# A helical minibinder against carbon monoxide dehydrogenase

A phenylalanine on one of the target's strands is the landmark of this site, with side chains from both helices of the binder gathered around it. The target is carbon monoxide dehydrogenase from an Acidobacteriota bacterium, and the binder is a 63-residue minibinder. Every structure and every shift in binding described here is computed rather than measured.

Target sequence: MLVNLTHTLTLATTQQDAWNLLRDTKRLAALIPSVESVTPVDVEKHVARIVERVGPFRLSLKLEVKIVQAVEPSLLQAELSGADSHGQNRLSGTICAELKKASSAGTLLSMDSRVEVTGTLATLGAAPIRRRANELFAQFAERLQGQFSPAGKESSS

Starting binder: MIELTEEELEELENKARFARLMMEQYKEENGDDDDDEEYRRLFIALLLYLIFDFLESVRKRRQ

Structure prediction before any mutation:
Amino acid sequence: MLVNLTHTLTLATTQQDAWNLLRDTKRLAALIPSVESVTPVDVEKHVARIVERVGPFRLSLKLEVKIVQAVEPSLLQAELSGADSHGQNRLSGTICAELKKASSAGTLLSMDSRVEVTGTLATLGAAPIRRRANELFAQFAERLQGQFSPAGKESSS
Amino acid sequence: MIELTEEELEELENKARFARLMMEQYKEENGDDDDDEEYRRLFIALLLYLIFDFLESVRKRRQ
């Protein structure tokens, strides 16, 4: 089952600063809801553990994320693949992130994702999965924008 | 009164199928039926969650 996602958002920062955050895997992962942990396994490869609660059950997925193209400071492409701990659900796909200078002193982030879902989760259908992904992206977008907000308070250093 | 569209009915049917598959996986992991009360309690909890989630989702889409 194929799920396509397209998102854009504006960041109140320079293109280079946005790029540096996207390349900082631990910092980026901390902004993504449902990500419990991220572990590096190679230079451009990480394993992310994602946990989603479904009633009395917790679905835990391990996703291998591999950067397959990086054109600093404008383009990041990643491949992802993984399964839950019981092997009953699988995810695979691609994420393309593009940064462009916005008309103000900000940066436009465009993300295009294509994800194949198989197994028990696929029986829910594409629409509910897309709606949940959009909810998670909205939370991520808010957290990401907060990284560069003047009110975000650079209090410690 | 809420009338469900054909797509919303299909979504609800898909949630029911998903719930049955989740419970089949639960039984396979436990390997027997010795705890029928726990099985029924988990199934009811899962169904209630999915129905509630579905109804809330429909309400939000129609605002």
């Amino acid at each position: 089952m194929l799920v396509n996602l397209t998102h854009t958002l504006t960041l109140a920062t320079t293109q280079q600063d946005a790029w540096n955050l996207l390349r900082d895997t631990k910092r980026l992962a901390a902004l993504i809801p449902s990500v419990e942990s991220v572990t590096p396994v190679d230079v451009e490869k990480h394993v992310a553990r994602i946990v989603e609660r479904v009633g009395p059950f917790r679905l835990s997925l391990k996703l291998e994320v591999k950067i397959v193209q990086a054109v600093e400071p404008s383009l990041l492409q990643a491949e992802l693949s993984g399964a839950d701990s019981h092997g009953q659900n699988r995810l695979s796909g691609t994420i393309c992130a593009e940064l462009k200078k916005a008309s103000s002193a900000g940066t436009l982030l465009s993300m295009d994702s294509r994800v194949e879902v198989t197994g028990t989760l696929a029986t829910l259908g594409a629409a509910p999965i897309r709606r949940r992904a959009n909810e998670l992206f909205a939370q991520f977008a808010e957290r990401l924008q907060g990284q560069f907000s003047p009110a975000g308070k650079e209090s410690s250093s | 009164m809420i009338e469900l569209t054909e797509e919303e009915l299909e979504e609800l049917e898909n949630k029911a199928r998903f719930a049955r598959l989740m419970m089949e996986q639960y039984k396979e992991e436990n390997g027997d039926d010795d705890d029928d009360e726990e099985y029924r309690r988990l199934f009811i909890a899962l169904l209630l969650y999915l129905i509630f989630d579905f109804l809330e989702s429909v309400r939000k889409r129609r605002q």

That phenylalanine, F57, forms a hydrophobic ridge with the target's V54, G55 and P56. Beside it, a helical stretch of the target presents T120, L121, T123 and L124. The site turns polar at its ends, with target H86 and Q88 on one side, and R131 and E135, beyond P128, on the other. Each round alters the best design so far, which I call the baseline.

## The R131 end and the middle of the site

Round 1 is E11R, in the binder's first helix. With it in place, predicted binding falls steeply. The original glutamate rests against target P128 and forms a salt bridge with target R131, whereas the arginine variant cannot be placed on the target with any confidence. The likely trouble is that a positive charge now faces another positive charge. E11 stays.

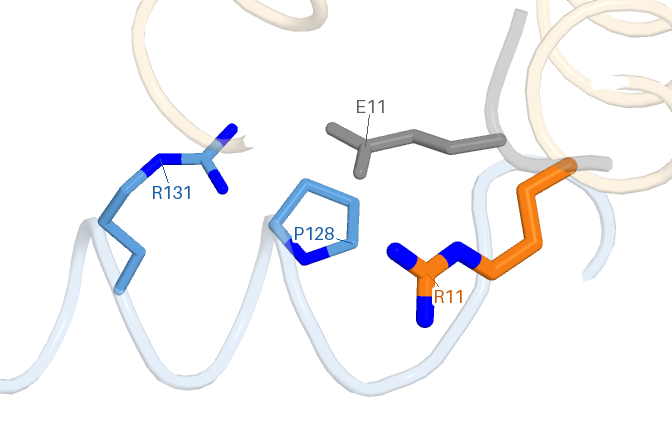
E11R beside target P128 and R131, with the old side chain in gray, the new one in orange and target residues in blue. Here and below, any dashes link polar atoms that lie close in one sampled model; only those that persist from model to model count as bonds in the text.

Round 2 tries L46V in the second helix, and against the baseline this variant loses on predicted affinity. Leucine spans the target's V54, P56 and F57, while valine, a carbon shorter, no longer reaches V54. Binder M22 picks up a contact with that residue, and binder Y49 gains a hydrogen bond to the backbone of target R53, but these apparently do not make up for leucine's reach. The change is dropped.

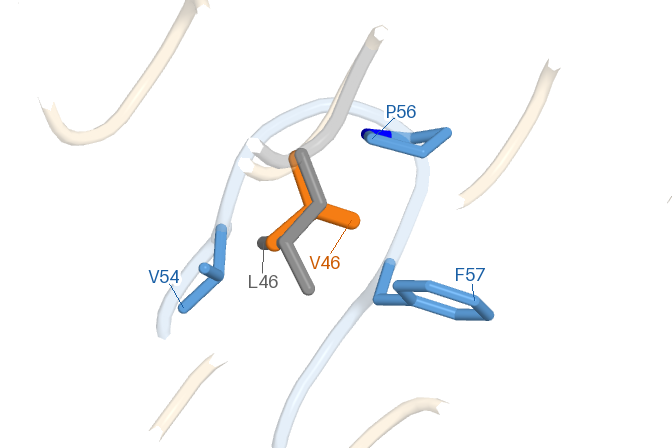
L46V with target V54, P56 and F57.

In round 3, L21I appears to have essentially no effect on modelled binding. Leucine at this first-helix position lies against target T123, and isoleucine touches target T120 as well. Branching near the backbone redistributes the same hydrophobic bulk, and the added contact brings no clear benefit, so the baseline keeps leucine.

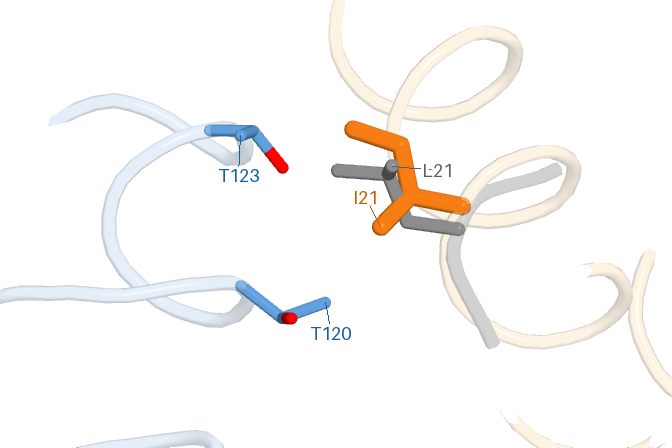
L21I next to target T120 and T123.

Once E11D is made in round 4, the predicted interaction is about as strong as in the baseline. The shorter aspartate only grazes target L124 and P128, and gives up the salt bridge to target R131. That arginine now pairs with binder D53, loses its packing with binder R61 and sits near the like charge of binder K15. The substitute bridge, together with the negative charge still at position 11, may explain the tie. The change is not adopted.

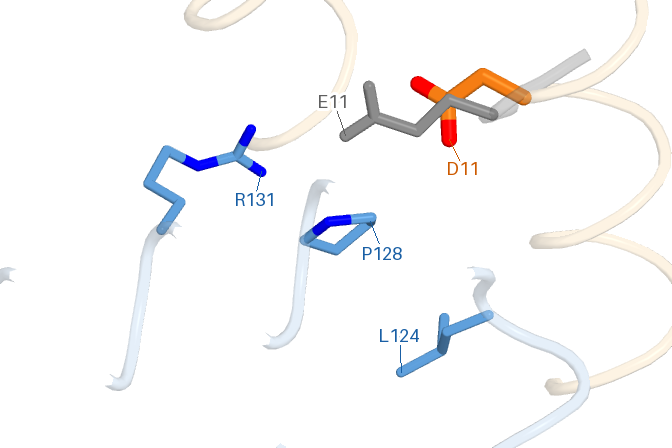
E11D with target L124, P128 and R131.

Round 5 brings F18L, in the middle of the first helix, and predicted affinity is badly compromised. The phenylalanine ring lies across target V54, T120, L121 and L124, linking the ridge to the helical stretch. With leucine, no reliable bound arrangement emerges. I infer that being hydrophobic is not enough here, and that the ring's size and flat shape matter. F18 is retained.

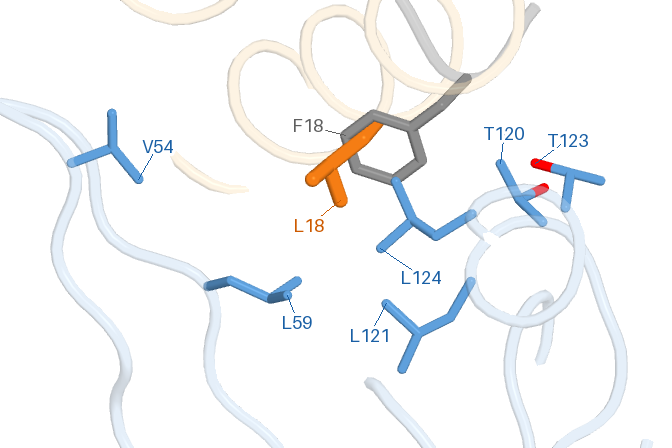
F18L among target V54, L59, T120, L121, T123 and L124.

Round 6 combines F18Y, Y49T and L50I, and with these in place computed binding drops sharply. In the baseline, binder F18 occupies the centre, Y49 covers target V54 and G55, and binder L50 just brushes target V54. The variant has no dependable docking to inspect. A hydroxyl at position 18 could be costly to bury, and threonine offers much less surface than tyrosine, but the blame cannot be divided among the changes. None is kept.

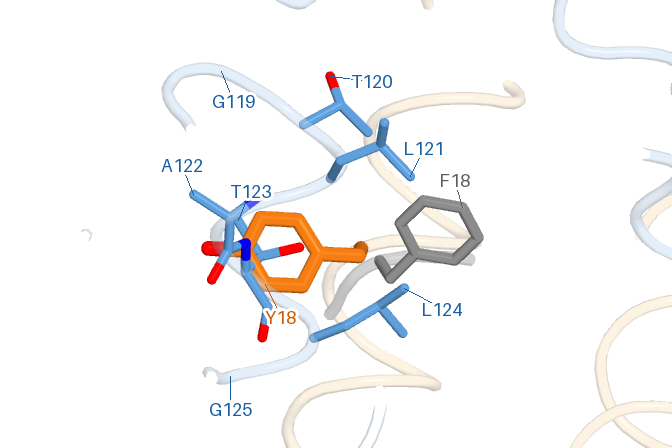
F18Y, with the variant laid onto the earlier design's pose, beside target residues G119 through G125.

## The polar ends and the binder's loop

Against the baseline, the E28D variant of round 7 roughly ties on predicted affinity. Glutamate, late in the first helix, makes only glancing contact with target Q88, and aspartate makes no lasting contact at all. Shortening a peripheral side chain while preserving its charge plausibly costs little. The baseline stands.

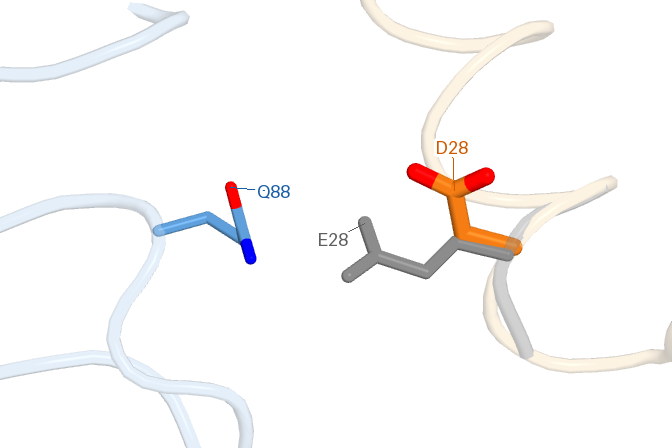
E28D near target Q88.

In round 8, E29K, L42I and L50A together appear to impair modelled binding severely. Binder E29 had leaned on target H86 and hydrogen-bonded to it, binder L42 had covered target P56 and F57, and binder L50 had sat at the fringe of target V54. The variant's position on the target is too uncertain to read new contacts from. Charge reversal, reshaped packing on the ridge and lost bulk could each contribute, and the whole set is discarded.

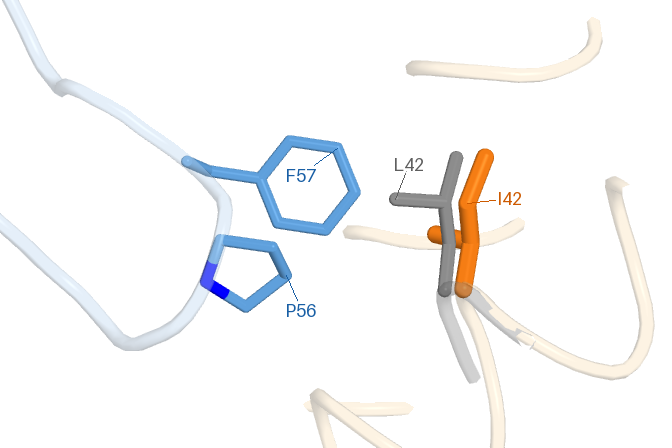
L42I with target P56 and F57, the variant superposed on the earlier design's pose.

Once E11S is made in round 9, the predicted interaction is weakened. Serine holds neither target P128 nor R131. As with aspartate, binder D53 takes over the salt bridge and binder K15 lies near the arginine, while binder R61 loses touch with it. Since the D53 bridge appears in both variants, it cannot by itself explain why aspartate is tolerated. Charge at position 11 fits the series better: the acids are equivalent, neutral serine is worse and arginine is far worse. Glutamate remains.

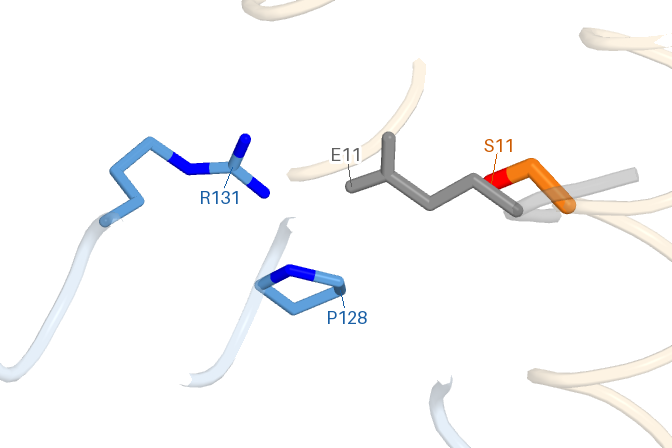
E11S with target P128 and R131.

Round 10 makes D34V in the loop between the binder's helices, and predicted affinity improves. Neither side chain has a persistent contact with the target, and the only difference at the interface is that binder R61 stops packing against target R131. The contacts do not explain the gain. Interrupting a run of aspartates might ease repulsion within the loop, though that is conjecture. V34 enters the baseline.

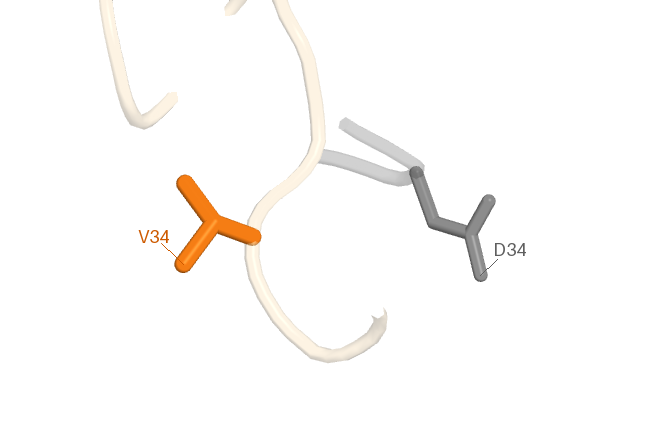
D34V, with the old binder laid onto the new pose and no target residue near enough to draw.

## Along the target's helical stretch

Round 11 groups N14Y, F18L and Y26F along the first helix. With them in place, expected binding falls a long way. In the baseline, binder N14 touches target L124, binder F18 fills the centre and binder Y26 meets target F57; the variant yields no trustworthy complex. F18L was already very damaging alone and may be enough to account for this, so we learn little about its companions. None goes forward.

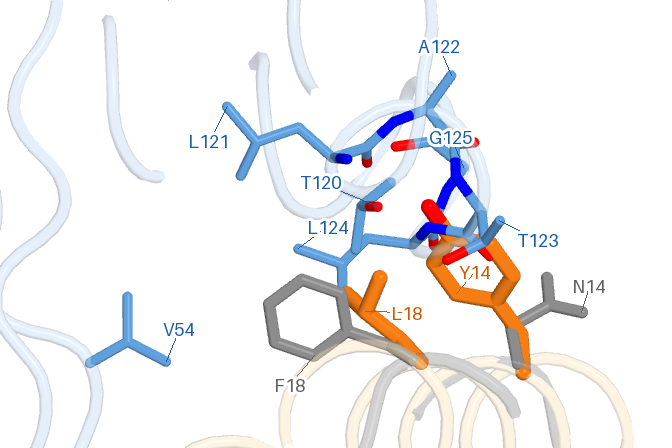
F18L and N14Y, with the variant laid onto the earlier design's pose, beside target V54 and T120 through G125.

Against the baseline, the K15I variant of round 12 wins on predicted affinity. Lysine and isoleucine alike only skim target L124 from the first helix, so the visible differences lie elsewhere. Binder Q25 gains a hydrogen bond to target Q88, and binder D53 forms a salt bridge with target R131, although it also approaches the negative charge of target E135. Removing a positive charge from this neighbourhood may make it more hospitable to the arginine. I15 is carried forward with V34.

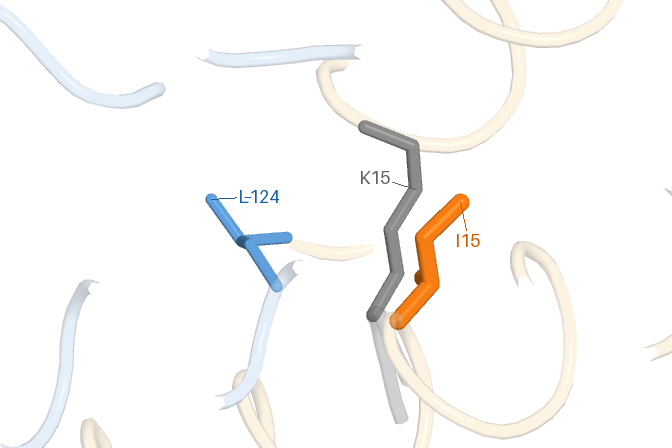
K15I beside target L124.

In round 13, F54P appears to impair computed binding greatly. This second-helix phenylalanine hardly reaches target R131, and proline has no stable target contact, so little direct packing is at stake. However, the neighbouring binder D53 loses its bridge to R131 and its proximity to target E135, and binder Q25 stops packing against target T120. Proline lacks the backbone amide hydrogen that a helix relies on, so I suspect a distortion that displaces other side chains. The change is rejected.

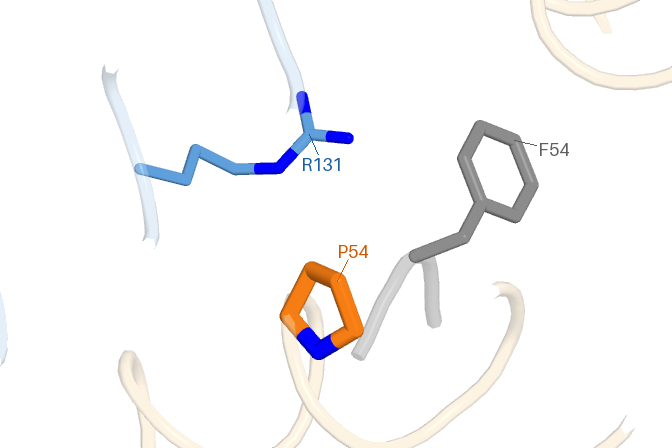
F54P near target R131, with the old binder laid onto the new pose.

## Around Q88 and the flank of the ridge

Once Q25E is made in round 14, the modelled interaction is preserved at about baseline strength. Glutamate at this first-helix position still lies against target Q88 and T120 and keeps the hydrogen bond to T120, but loses the one to Q88. A carboxylate can accept a bond from threonine much as an amide can, and the bond to Q88 seems dispensable. Glutamine stays.

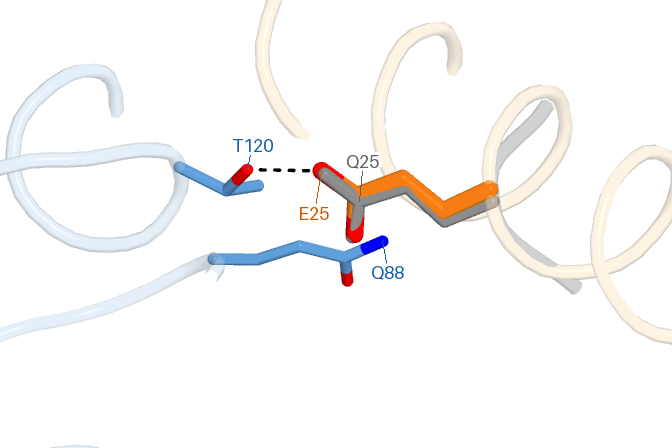
Q25E with target Q88 and T120.

Round 15 tests L50I alone, and predicted affinity is reduced. Leucine, in the second helix, lightly touches target V54 and L124. Isoleucine settles more firmly on V54 but leaves L124, and binder S57 loses a hydrogen bond to target R131. A beta-branched residue may sit less comfortably in this helix, so that closer packing in one spot costs contacts elsewhere. L50 is kept.

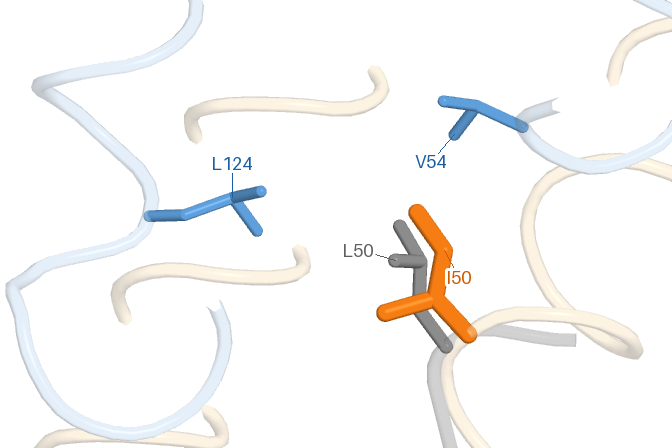
L50I with target V54 and L124.

Round 16 joins E11N, N14D and Y49F, and with these in place predicted binding falls heavily. The packing looks much as before: binder N11 meets target P128, binder D14 meets target L124, and binder F49 covers target V54 and G55. But position 11 loses its salt bridge to target R131, binder Q25 loses its bond to target Q88, and binder R61 moves away from the arginine. Neutralizing position 11 echoes the serine result, and a carboxylate against leucine may add a desolvation penalty, though neither effect is separated from the loss of the tyrosine hydroxyl. The baseline is unchanged.

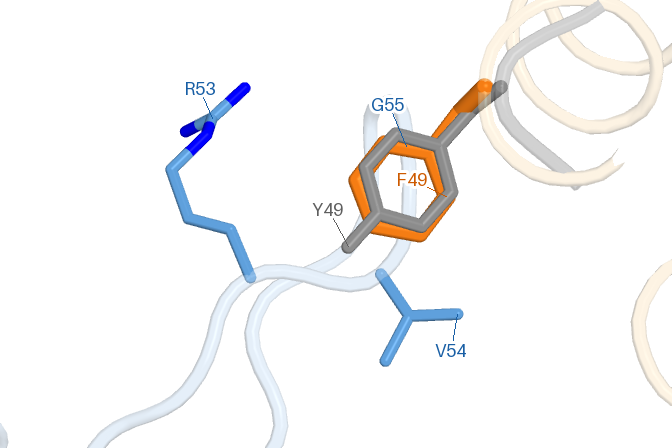
Y49F beside target R53, V54 and G55.

Round 17 combines L21I, E29Q and F54L, and this variant beats the baseline on predicted affinity. Binder I21 again adds target T120 to its contact with T123. Binder Q29 rests on target H86, as the glutamate did, and gains a hydrogen bond to target Q88, while binder L54, like the phenylalanine, scarcely meets target R131. Elsewhere, binder L50 closes onto target L124, binder Q25 and S57 lose their respective bonds to target Q88 and R131, and binder R61 withdraws from that arginine's charge. L21I was neutral on an earlier baseline, which points toward its companions or the combination, but no single change can take the credit. All are kept.

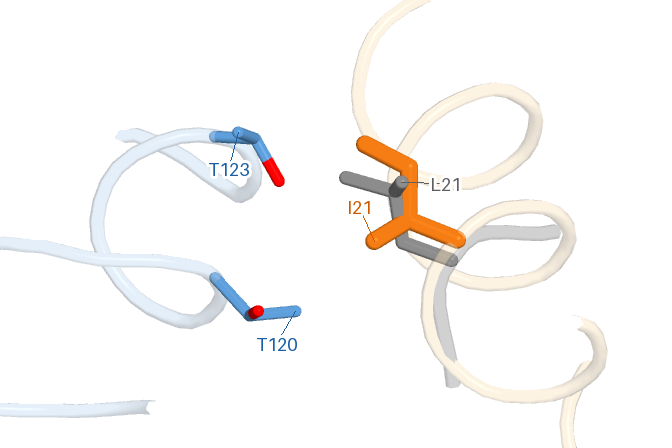
L21I against target T120 and T123.

## The interface as a whole

The best design is that of round 17, carrying K15I, L21I, E29Q, D34V and F54L, and it is predicted to bind far better than the starting binder.

Final binder: MIELTEEELEELENIARFARIMMEQYKEQNGDDVDDEEYRRLFIALLLYLIFDLLESVRKRRQ

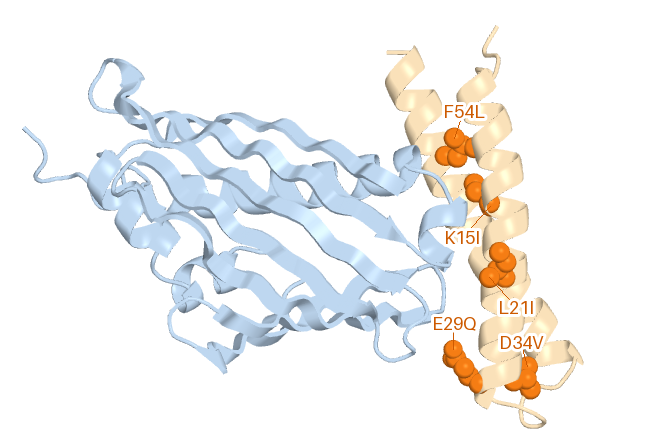
The final complex, with the target in pale blue, the binder in pale orange and the side chains that differ from the start as orange spheres.

The predictions favor a hydrophobic centre with closely matched shapes. On the binder, that means phenylalanine at 18 between target V54 and the helical stretch, leucine at 46 to span the ridge, and leucine over isoleucine at 50. Binder M22, M23, Y26 and L42 surround target F57, with binder A45 and Y49 covering the rest of the ridge, though none of these is tested alone. Binder position 21 accepts either leucine or isoleucine.

At the ends, the predictions favor an acid at binder position 11 near target R131, which also pairs with binder D53, and isoleucine over lysine at binder 15. Toward target H86, Q88 and T120, hydrogen-bonding side chains suit binder positions 25 and 29, both glutamine in the final design. Valine is preferred to aspartate at binder loop position 34, for reasons the contacts do not show. The changes to avoid in the binder, by these predictions, are a neutral or positive residue at 11, smaller side chains at 18 or 46, and proline in the helix that carries D53.